A binder for Streptomyces pyridoxamine 5'-phosphate oxidase faced a mixed surface of strands and loops, where nonpolar side chains lay among charged ones. The chemical problem was to cover the former without stripping the latter of water and leaving them unpaired.

Target: MYRNDGFLELGRQECLRRLSTADVGRVVFTRDALPAVLPVHFSVDGDGAVLLRTSAASEMARAVDGAVIAFEADEVDAAAHSGWSVVVTGPASVVTDPVDRQRLIRTGPRSWVARPADLFVRIEPELVTGHELRGGQDSYGVSWPP

Starting design, a 72-residue helical minibinder: MEPLTPDEQKELSALVVRAVAAMLELAARDGDWDGFMEQLARLAALGERAKRGDRGAIDDIREMVRELRERI

Modelled complex:
């Protein structure tokens, strides 16, 4: 049941737009049926897919290829009582096509350590959900620039 | 108990992921990280049973996902 006491449910396109303003989030996957959650650097491509960059030695890449995984990102400003969170759930695959890989090296997610052997994982946005927290009660004459 | 088939393993993995995703959405919305940790522990216990072939645990995870989605 949706509740709107300070929360707005975001539509799919607004969720993807909000994701495009951030570059770090959390990937959710399983290892041997147990949940795992890791921080990751990401980007969103023009089709709305989430792109992760991970090391070629990473067990995460092996665990996620061909599996349903989830991704969450948020930005919260506690002082302004504002922010958003978005969750993307869908099938993931390791990007193997050399042309796509070269494009992602140029325009995709950043690496915290630049490594030519990194892998890219693409998450299809099968389910996209999100909420916006709207601060409405703390505007005592404050002119707030962005 | 019979081992899970490959299709059942795939379903279990997807259910676990969907449960955590829903728990994250609620925790971030509500600021209830103690509740998140409690649900995560419950899910992990169900996942261990399901991994060993307990199909009742898979059904319990399905119900958990349904209940979490209703609260969003």
């Amino acid at each position: 049941m949706y509740r709107n006491d300070g929360f707005l449910e975001l539509g799919r396109q607004e969720c993807l737009r909000r994701l495009s303003t951030a570059d770090v989030g959390r990937v959710v996957f399983t290892r041997d049926a147990l949940p795992a959650v890791l921080p990751v650097h990401f980007s969103v491509d023009g089709d709305g897919a989430v792109l992760l960059r991970t090391s070629a030695a990473s067990e995460m890449a092996r665990a996620v290829d061909g599996a349903v995984i989830a991704f969450e990102a948020d930005e919260v400003d506690a002082a302004a009582h504002s922010g958003w969170s978005v969750v993307v759930t869908g099938p993931a695959s390791v990007v193997t096509d050399p042309v796509d890989r070269q494009r992602l090296i140029r325009t995709g997610p950043r690496s915290w350590v630049a490594r030519p052997a990194d892998l890219f994982v693409r998450i299809e946005p099968e389910l996209v959900t999100g909420h916006e927290l709207r601060g409405g009660q703390d505007s005592y004459g404050v002119s707030w620039p962005p | 108990m019979e081992p899970l088939t490959p299709d059942e393993q795939k379903e279990l993995s997807a259910l676990v992921v969907r449960a955590v995703a829903a728990m994250l959405e609620l925790a971030a919305r509500d600021g209830d990280w103690d509740g998140f940790m409690e649900q995560l522990a419950r899910l992990a216990a169900l996942g261990e049973r399901a991994k060993r072939g307990d199909r009742g645990a898979i059904d319990d995870i399905r119900e958990m996902v349904r209940e979490l989605r209703e609260r969003i």

All structures and binding effects here were predicted by computation, not measured. Each step edited the current lead, initially the starting design; edited residues always belonged to the binder.

## Step 1: L24H + K51H

Leu24 rested on the target's Glu72; Lys51 touched its Ala33 and formed a salt bridge with its Asp32. This variant's predicted binding was weaker than the current lead's. No reliable pose emerged, perhaps partly because histidine, mostly neutral, replaced lysine poorly.

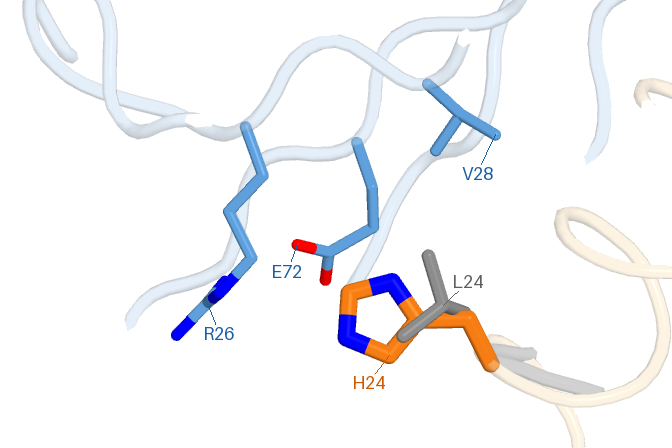
L24H overlaid on the earlier pose near Arg26, Val28 and Glu72, with the old side chain gray, the new orange and target residues blue. Here and below, any dashes link polar atoms that lie close in one sampled model; the discussion ignores those that don't recur across predictions.

## Step 2: V20A + D30Y + G47A

Val20 contacted the target's Val28 and Pro35, while Asp30 grazed its Phe7 and Gly47 its Ala33. Predicted binding improved, and all three edits were kept. The pose shifted: Tyr30 met the target's Phe7, Gly141 and Val142, and binder Met23 and Leu26 reached its Trp144. Added nonpolar burial plausibly helped, though no edit was isolated.

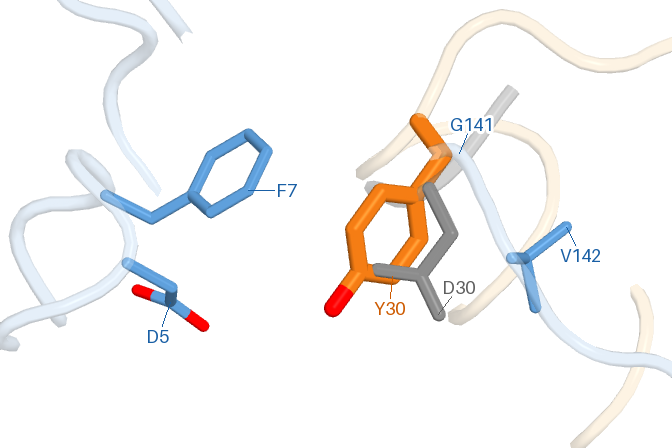
D30Y beside target Phe7, Gly141 and Val142.

## Step 3: M37D

Met37, in helix 2, had no steady target contact. The mutant was expected to bind more avidly and became the current lead. Asp37 made no steady contact either; binder Trp33 gained the target's Arg26, but the cause remained unclear.

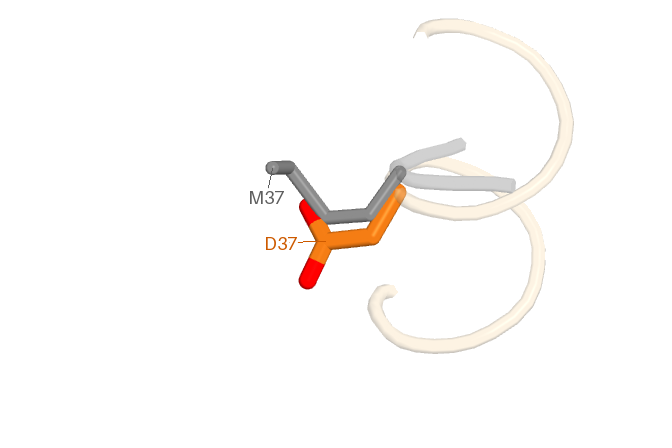
M37D, with no target residue close enough to draw.

## Step 4: R29Q + R42E

Arg29 lay on the target's Phe7 and His131, near its like-charged Arg3; Arg42 hydrogen-bonded to its Pro146 backbone. The variant was modelled as an equivalent binder and was not kept. Gln29 preserved the packing, but Glu42 lost the bond and helix 1 contacts with target Trp144 disappeared. Reduced repulsion may have offset these losses.

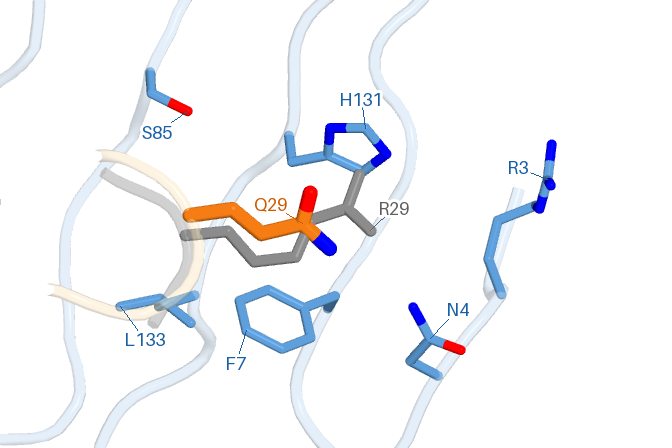
R29Q near target Arg3, Phe7 and His131.

## Step 5: S13K + D32V + L43F

Ser13 touched the target's Thr30 and Leu43 its Pro35; binder Asp32 contacted its Val142 and hydrogen-bonded to its Trp144. Computed binding was far weaker than the current lead's. Without a dependable pose, neither added bulk nor the loss of a hydrogen-bonding group could be singled out.

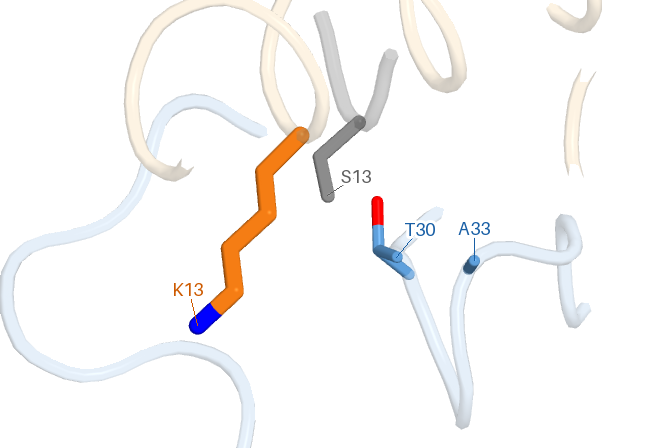
S13K near target Thr30 and Ala33.

## Step 6: R18E + G35A

Arg18 had no steady partner, and Gly35 brushed the target's Trp144. Predicted binding deteriorated sharply. Ala35 packed on that tryptophan, but binder Asp32 lost its hydrogen bond to it, and both Asp32 and Leu26 left target Val142. Even a methyl group may have displaced this loop.

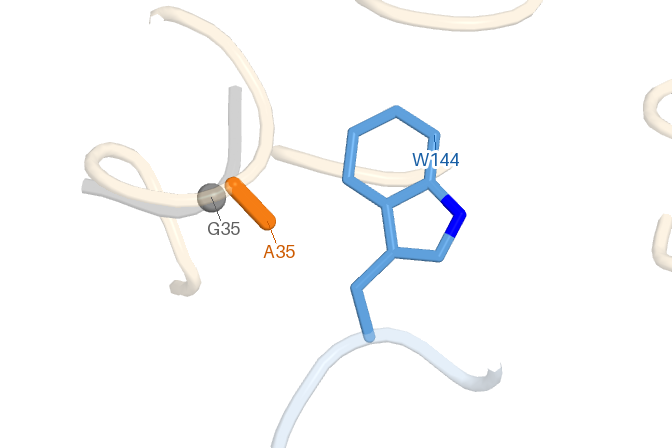
G35A beside target Trp144.

## Step 7: A27L + A44Y

Ala27 sat against the target's Trp144, and Ala44 against its Pro35. The mutant was expected to bind far less avidly. It found no convincing pose, suggesting that at least one larger side chain did not fit.

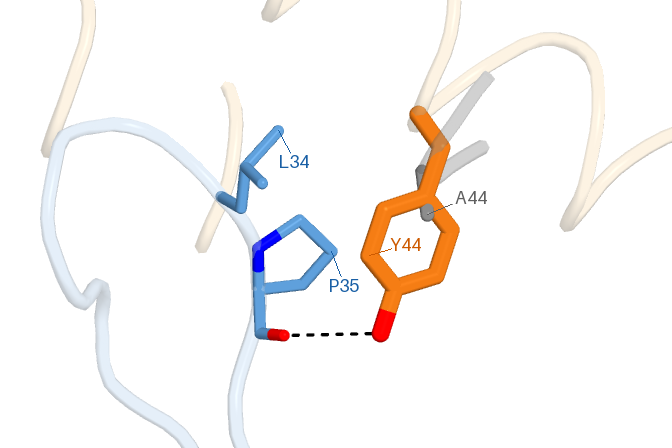
A44Y near target Leu34 and Pro35.

## Step 8: A47V

Ala47, in helix 2, touched the target's Leu34. Against the current lead, the variant was a much weaker predicted binder. Val47 additionally reached target Ala33, while binder Lys51 lost Leu34. The site apparently accommodated a methyl group but not a branched side chain.

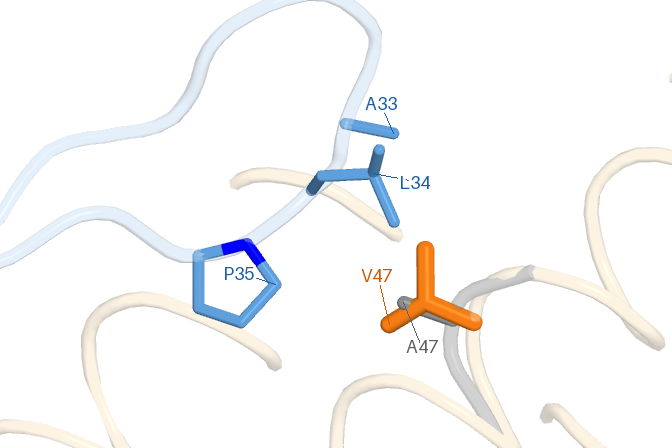
A47V against target Ala33, Leu34 and Pro35.

## Step 9: L43R

Leu43 packed against the target's Pro35. Modelled binding of the arginine variant was far weaker. No trustworthy pose remained, probably because a long, charged side chain suited this nonpolar contact badly.

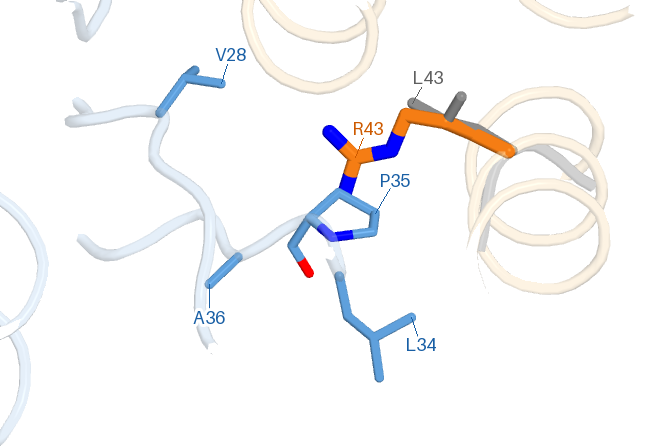
L43R overlaid on the earlier pose near target Val28, Leu34 and Pro35.

## Step 10: D32G + G35E

Binder Asp32 held the target's Val142 and Trp144, and Gly35 skimmed the latter. Predicted binding declined. Glu35 hydrogen-bonded to the Trp144 backbone, but Gly32 hardly touched the loop, and binder Leu26 and Tyr30 left Val142. New polar contacts seemingly failed to repay lost packing.

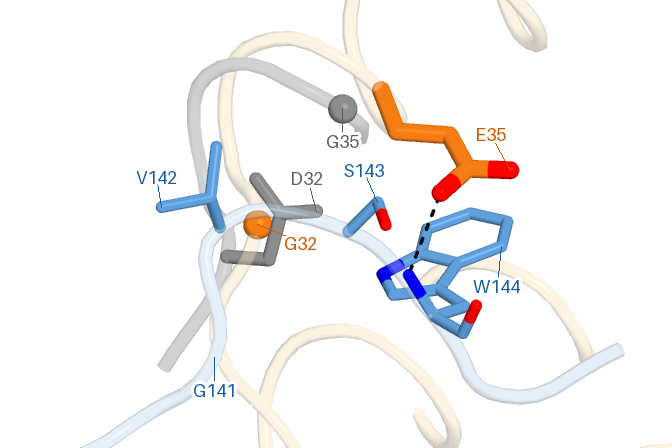
D32G + G35E beside target Val142 and Trp144.

## Step 11: L40Y

Leu40 covered the target's Pro35 and Val37. The mutant was expected to bind much less avidly than the current lead. Tyr40 hydrogen-bonded to the Pro35 backbone but gave up Val37, and binder Ala44 lost Pro35. The larger ring likely disturbed the seating of helix 2.

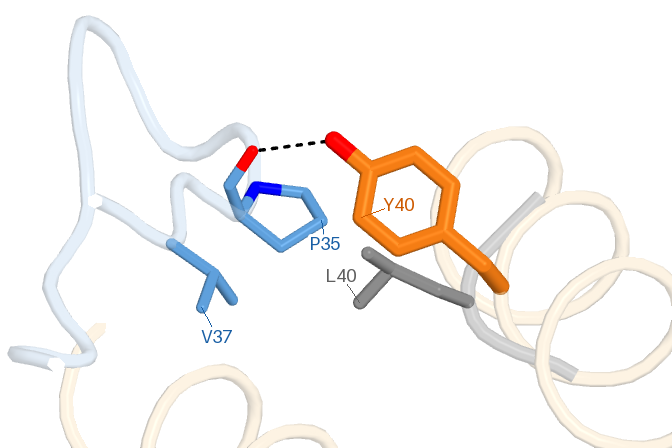
L40Y near target Pro35 and Val37.

## Step 12: A28R + G35P

Ala28 touched the target's Asp74, and Gly35 lay lightly against its Trp144. The variant was computed to be a far weaker binder. Arg28 formed salt bridges with target Glu72 and Asp74, and Pro35 of the binder met Trp144, yet binder Leu26 and Asp32 lost target Val142. Proline may have distorted helix 2, obscuring arginine's effect.

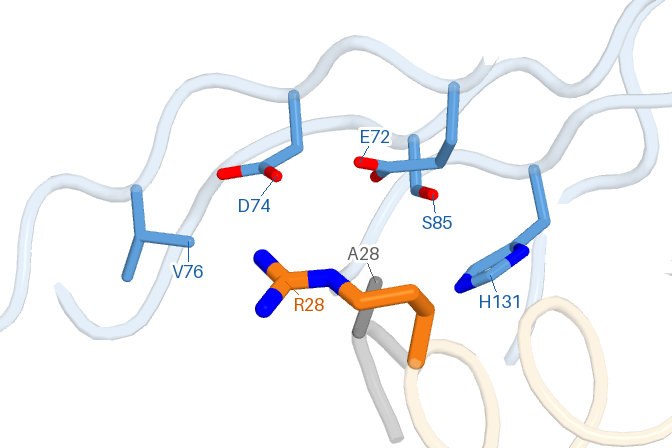
A28R near target Glu72, Asp74 and Ser85.

## Step 13: A21E + L24I + A44G

Ala21 grazed the target's Val28, Ala70 and Val87; Leu24 contacted its Val28 and Glu72, and Ala44 its Pro35. Predicted binding was far below the current lead's. The pose became uncertain. Burying glutamate among nonpolar groups was one possible cause, weakening a helix with glycine another.

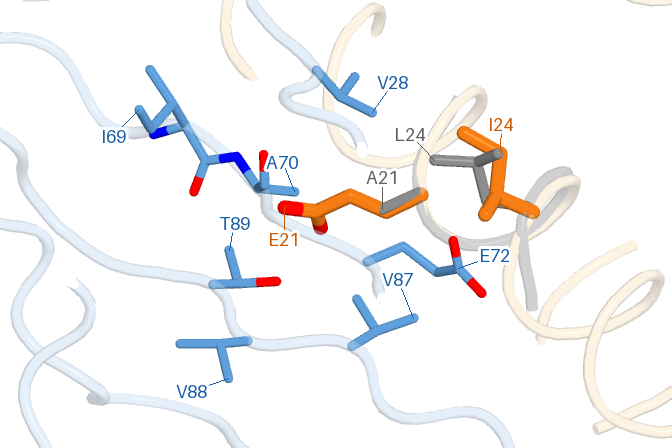
A21E + L24I overlaid on the earlier pose near target Val28, Ala70, Glu72 and Val87.

## Step 14: E25Y + E48I

Glu25 lay on the target's Val87 and hydrogen-bonded to its Thr129; Glu48 touched its Leu34. Modelled binding deteriorated greatly. Tyr25 spread over target Val87, Gly130 and His131 without that bond. Ile48 retained Leu34, but binder Lys51 lost its packing there, so either edit could have been costly.

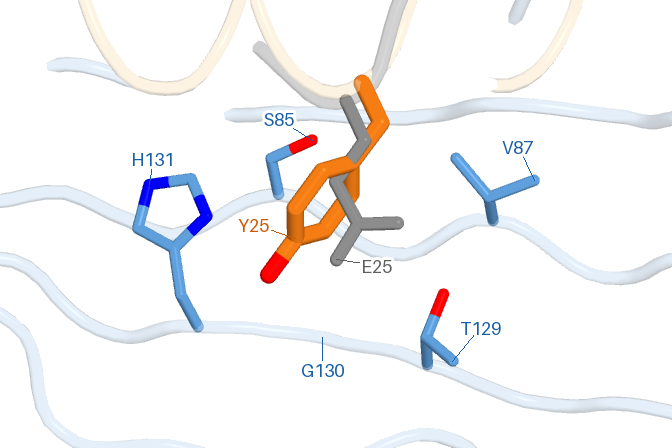
E25Y near target Val87, Thr129 and His131.

## Step 15: E25T

Glu25, which bridged the target's Val87 and Thr129, was now edited alone. The mutant was expected to bind less avidly. Thr25 scarcely reached Val87 and lacked the hydrogen bond, suggesting that glutamate's length mattered.

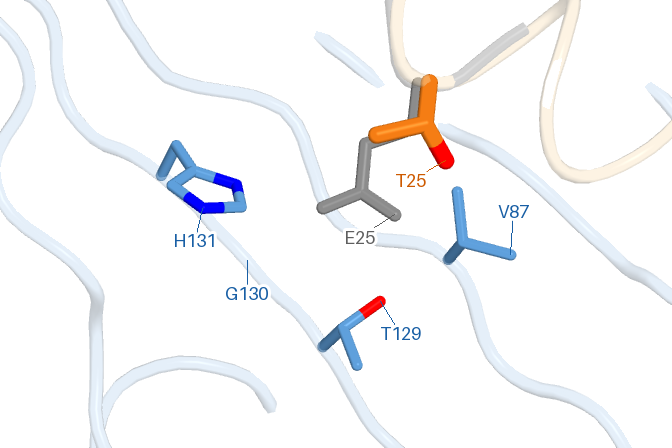
E25T near target Val87 and Thr129.

## Step 16: S13N + R18L

Ser13 rested on the target's Thr30, while Arg18 lacked a steady contact. The variant was a stronger predicted binder and became the current lead. Asn13 kept Thr30, Leu18 brushed target Thr89, and binder Val17 regained target Ala70. Helix 1 may have settled better, though these small changes explained little.

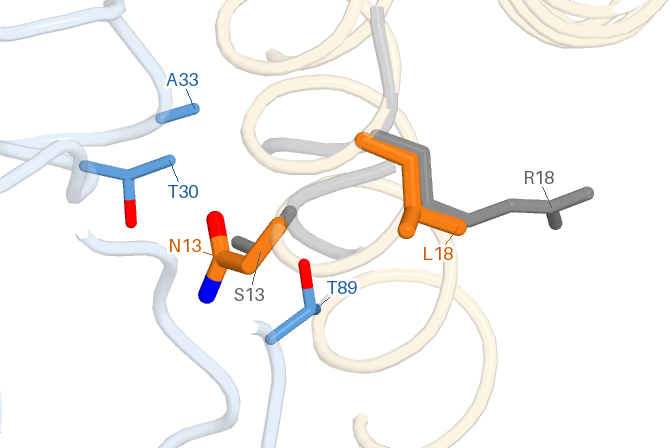
S13N + R18L near target Thr30, Ala33 and Thr89.

## Step 17: A28V + A44E

Ala28 now only skimmed the target's Glu72, Asp74 and Ser85; Ala44 touched its Pro35. Computed binding was stronger than the current lead's, and both edits were retained. Val28 of the binder packed on Asp74, perhaps filling a gap, while Glu44 maintained the Pro35 contact. Their contributions were not separated.

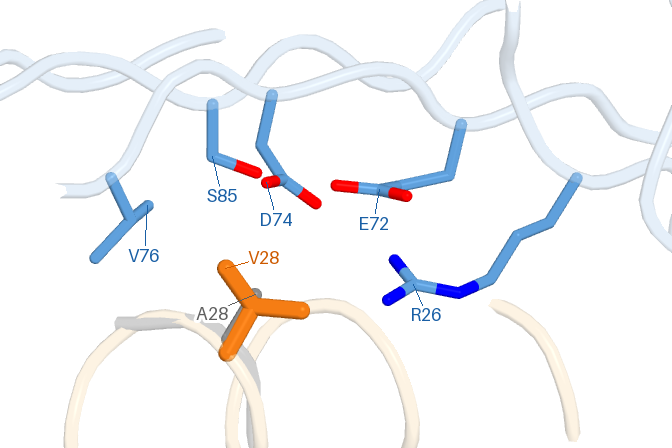
A28V near target Glu72, Asp74 and Ser85.

## Step 18: E25Y + Y30F + E48Q

Glu25 engaged the target's Val87 and Thr129, Tyr30 its Phe7, Gly141 and Val142, and Glu48 its Leu34. Predicted binding fell steeply. Phe30 and Gln48 preserved their contacts. Tyr25 traded the Thr129 bond for bonds to target His131, while binder Arg29 lost its own bond to that histidine. This exchange may have been unfavorable.

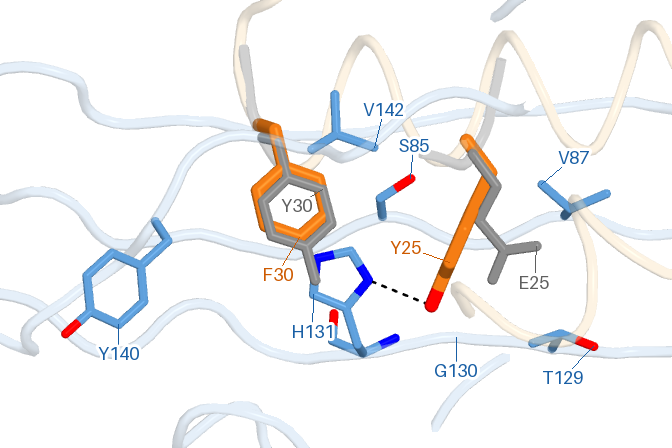
E25Y + Y30F near target Thr129, His131 and Val142.

## What the predictions favored

The best design came from step 17 and carried S13N + R18L + V20A + A28V + D30Y + M37D + A44E + G47A. Its interface was confidently modelled, and its predicted binding far exceeded that of the start.

Final design: MEPLTPDEQKELNALVVLAAAAMLELAVRYGDWDGFDEQLARLEALAERAKRGDRGAIDDIREMVRELRERI

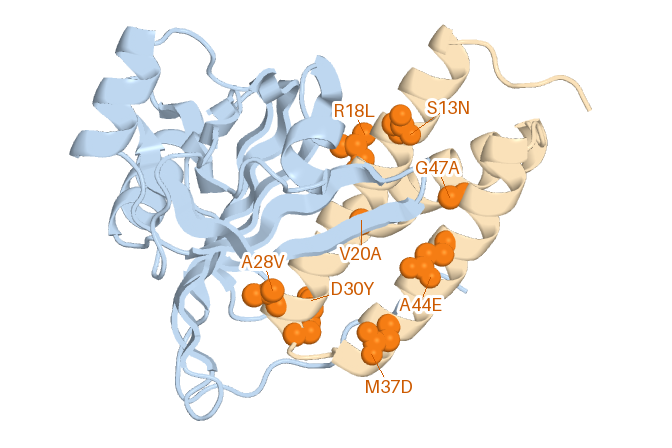
The final complex, with the target pale blue, the binder pale orange and side chains changed from the start as orange spheres.

The predictions favored close nonpolar packing on two target patches. Around Leu34 and Pro35, the binder did best with leucines at 40 and 43 and alanine at 47. Around Phe7, Val142 and Trp144, it used Met23, Leu26 and an aromatic ring at 30, with Asp32 supplying a hydrogen bond. Across the strands, the favored design placed valines at 17 and 28, leucine at 24, and a glutamate at 25 long enough to reach target Thr129. Binder Lys51 paired with target Asp32.

The predictions disfavored branching at 47, tyrosine at 40, arginine at 43 and replacement of Glu25. Every variant replacing Gly35 also fared worse, although each carried a second edit. New hydrogen bonds or salt bridges were no guarantee of a predicted gain when existing packing was lost.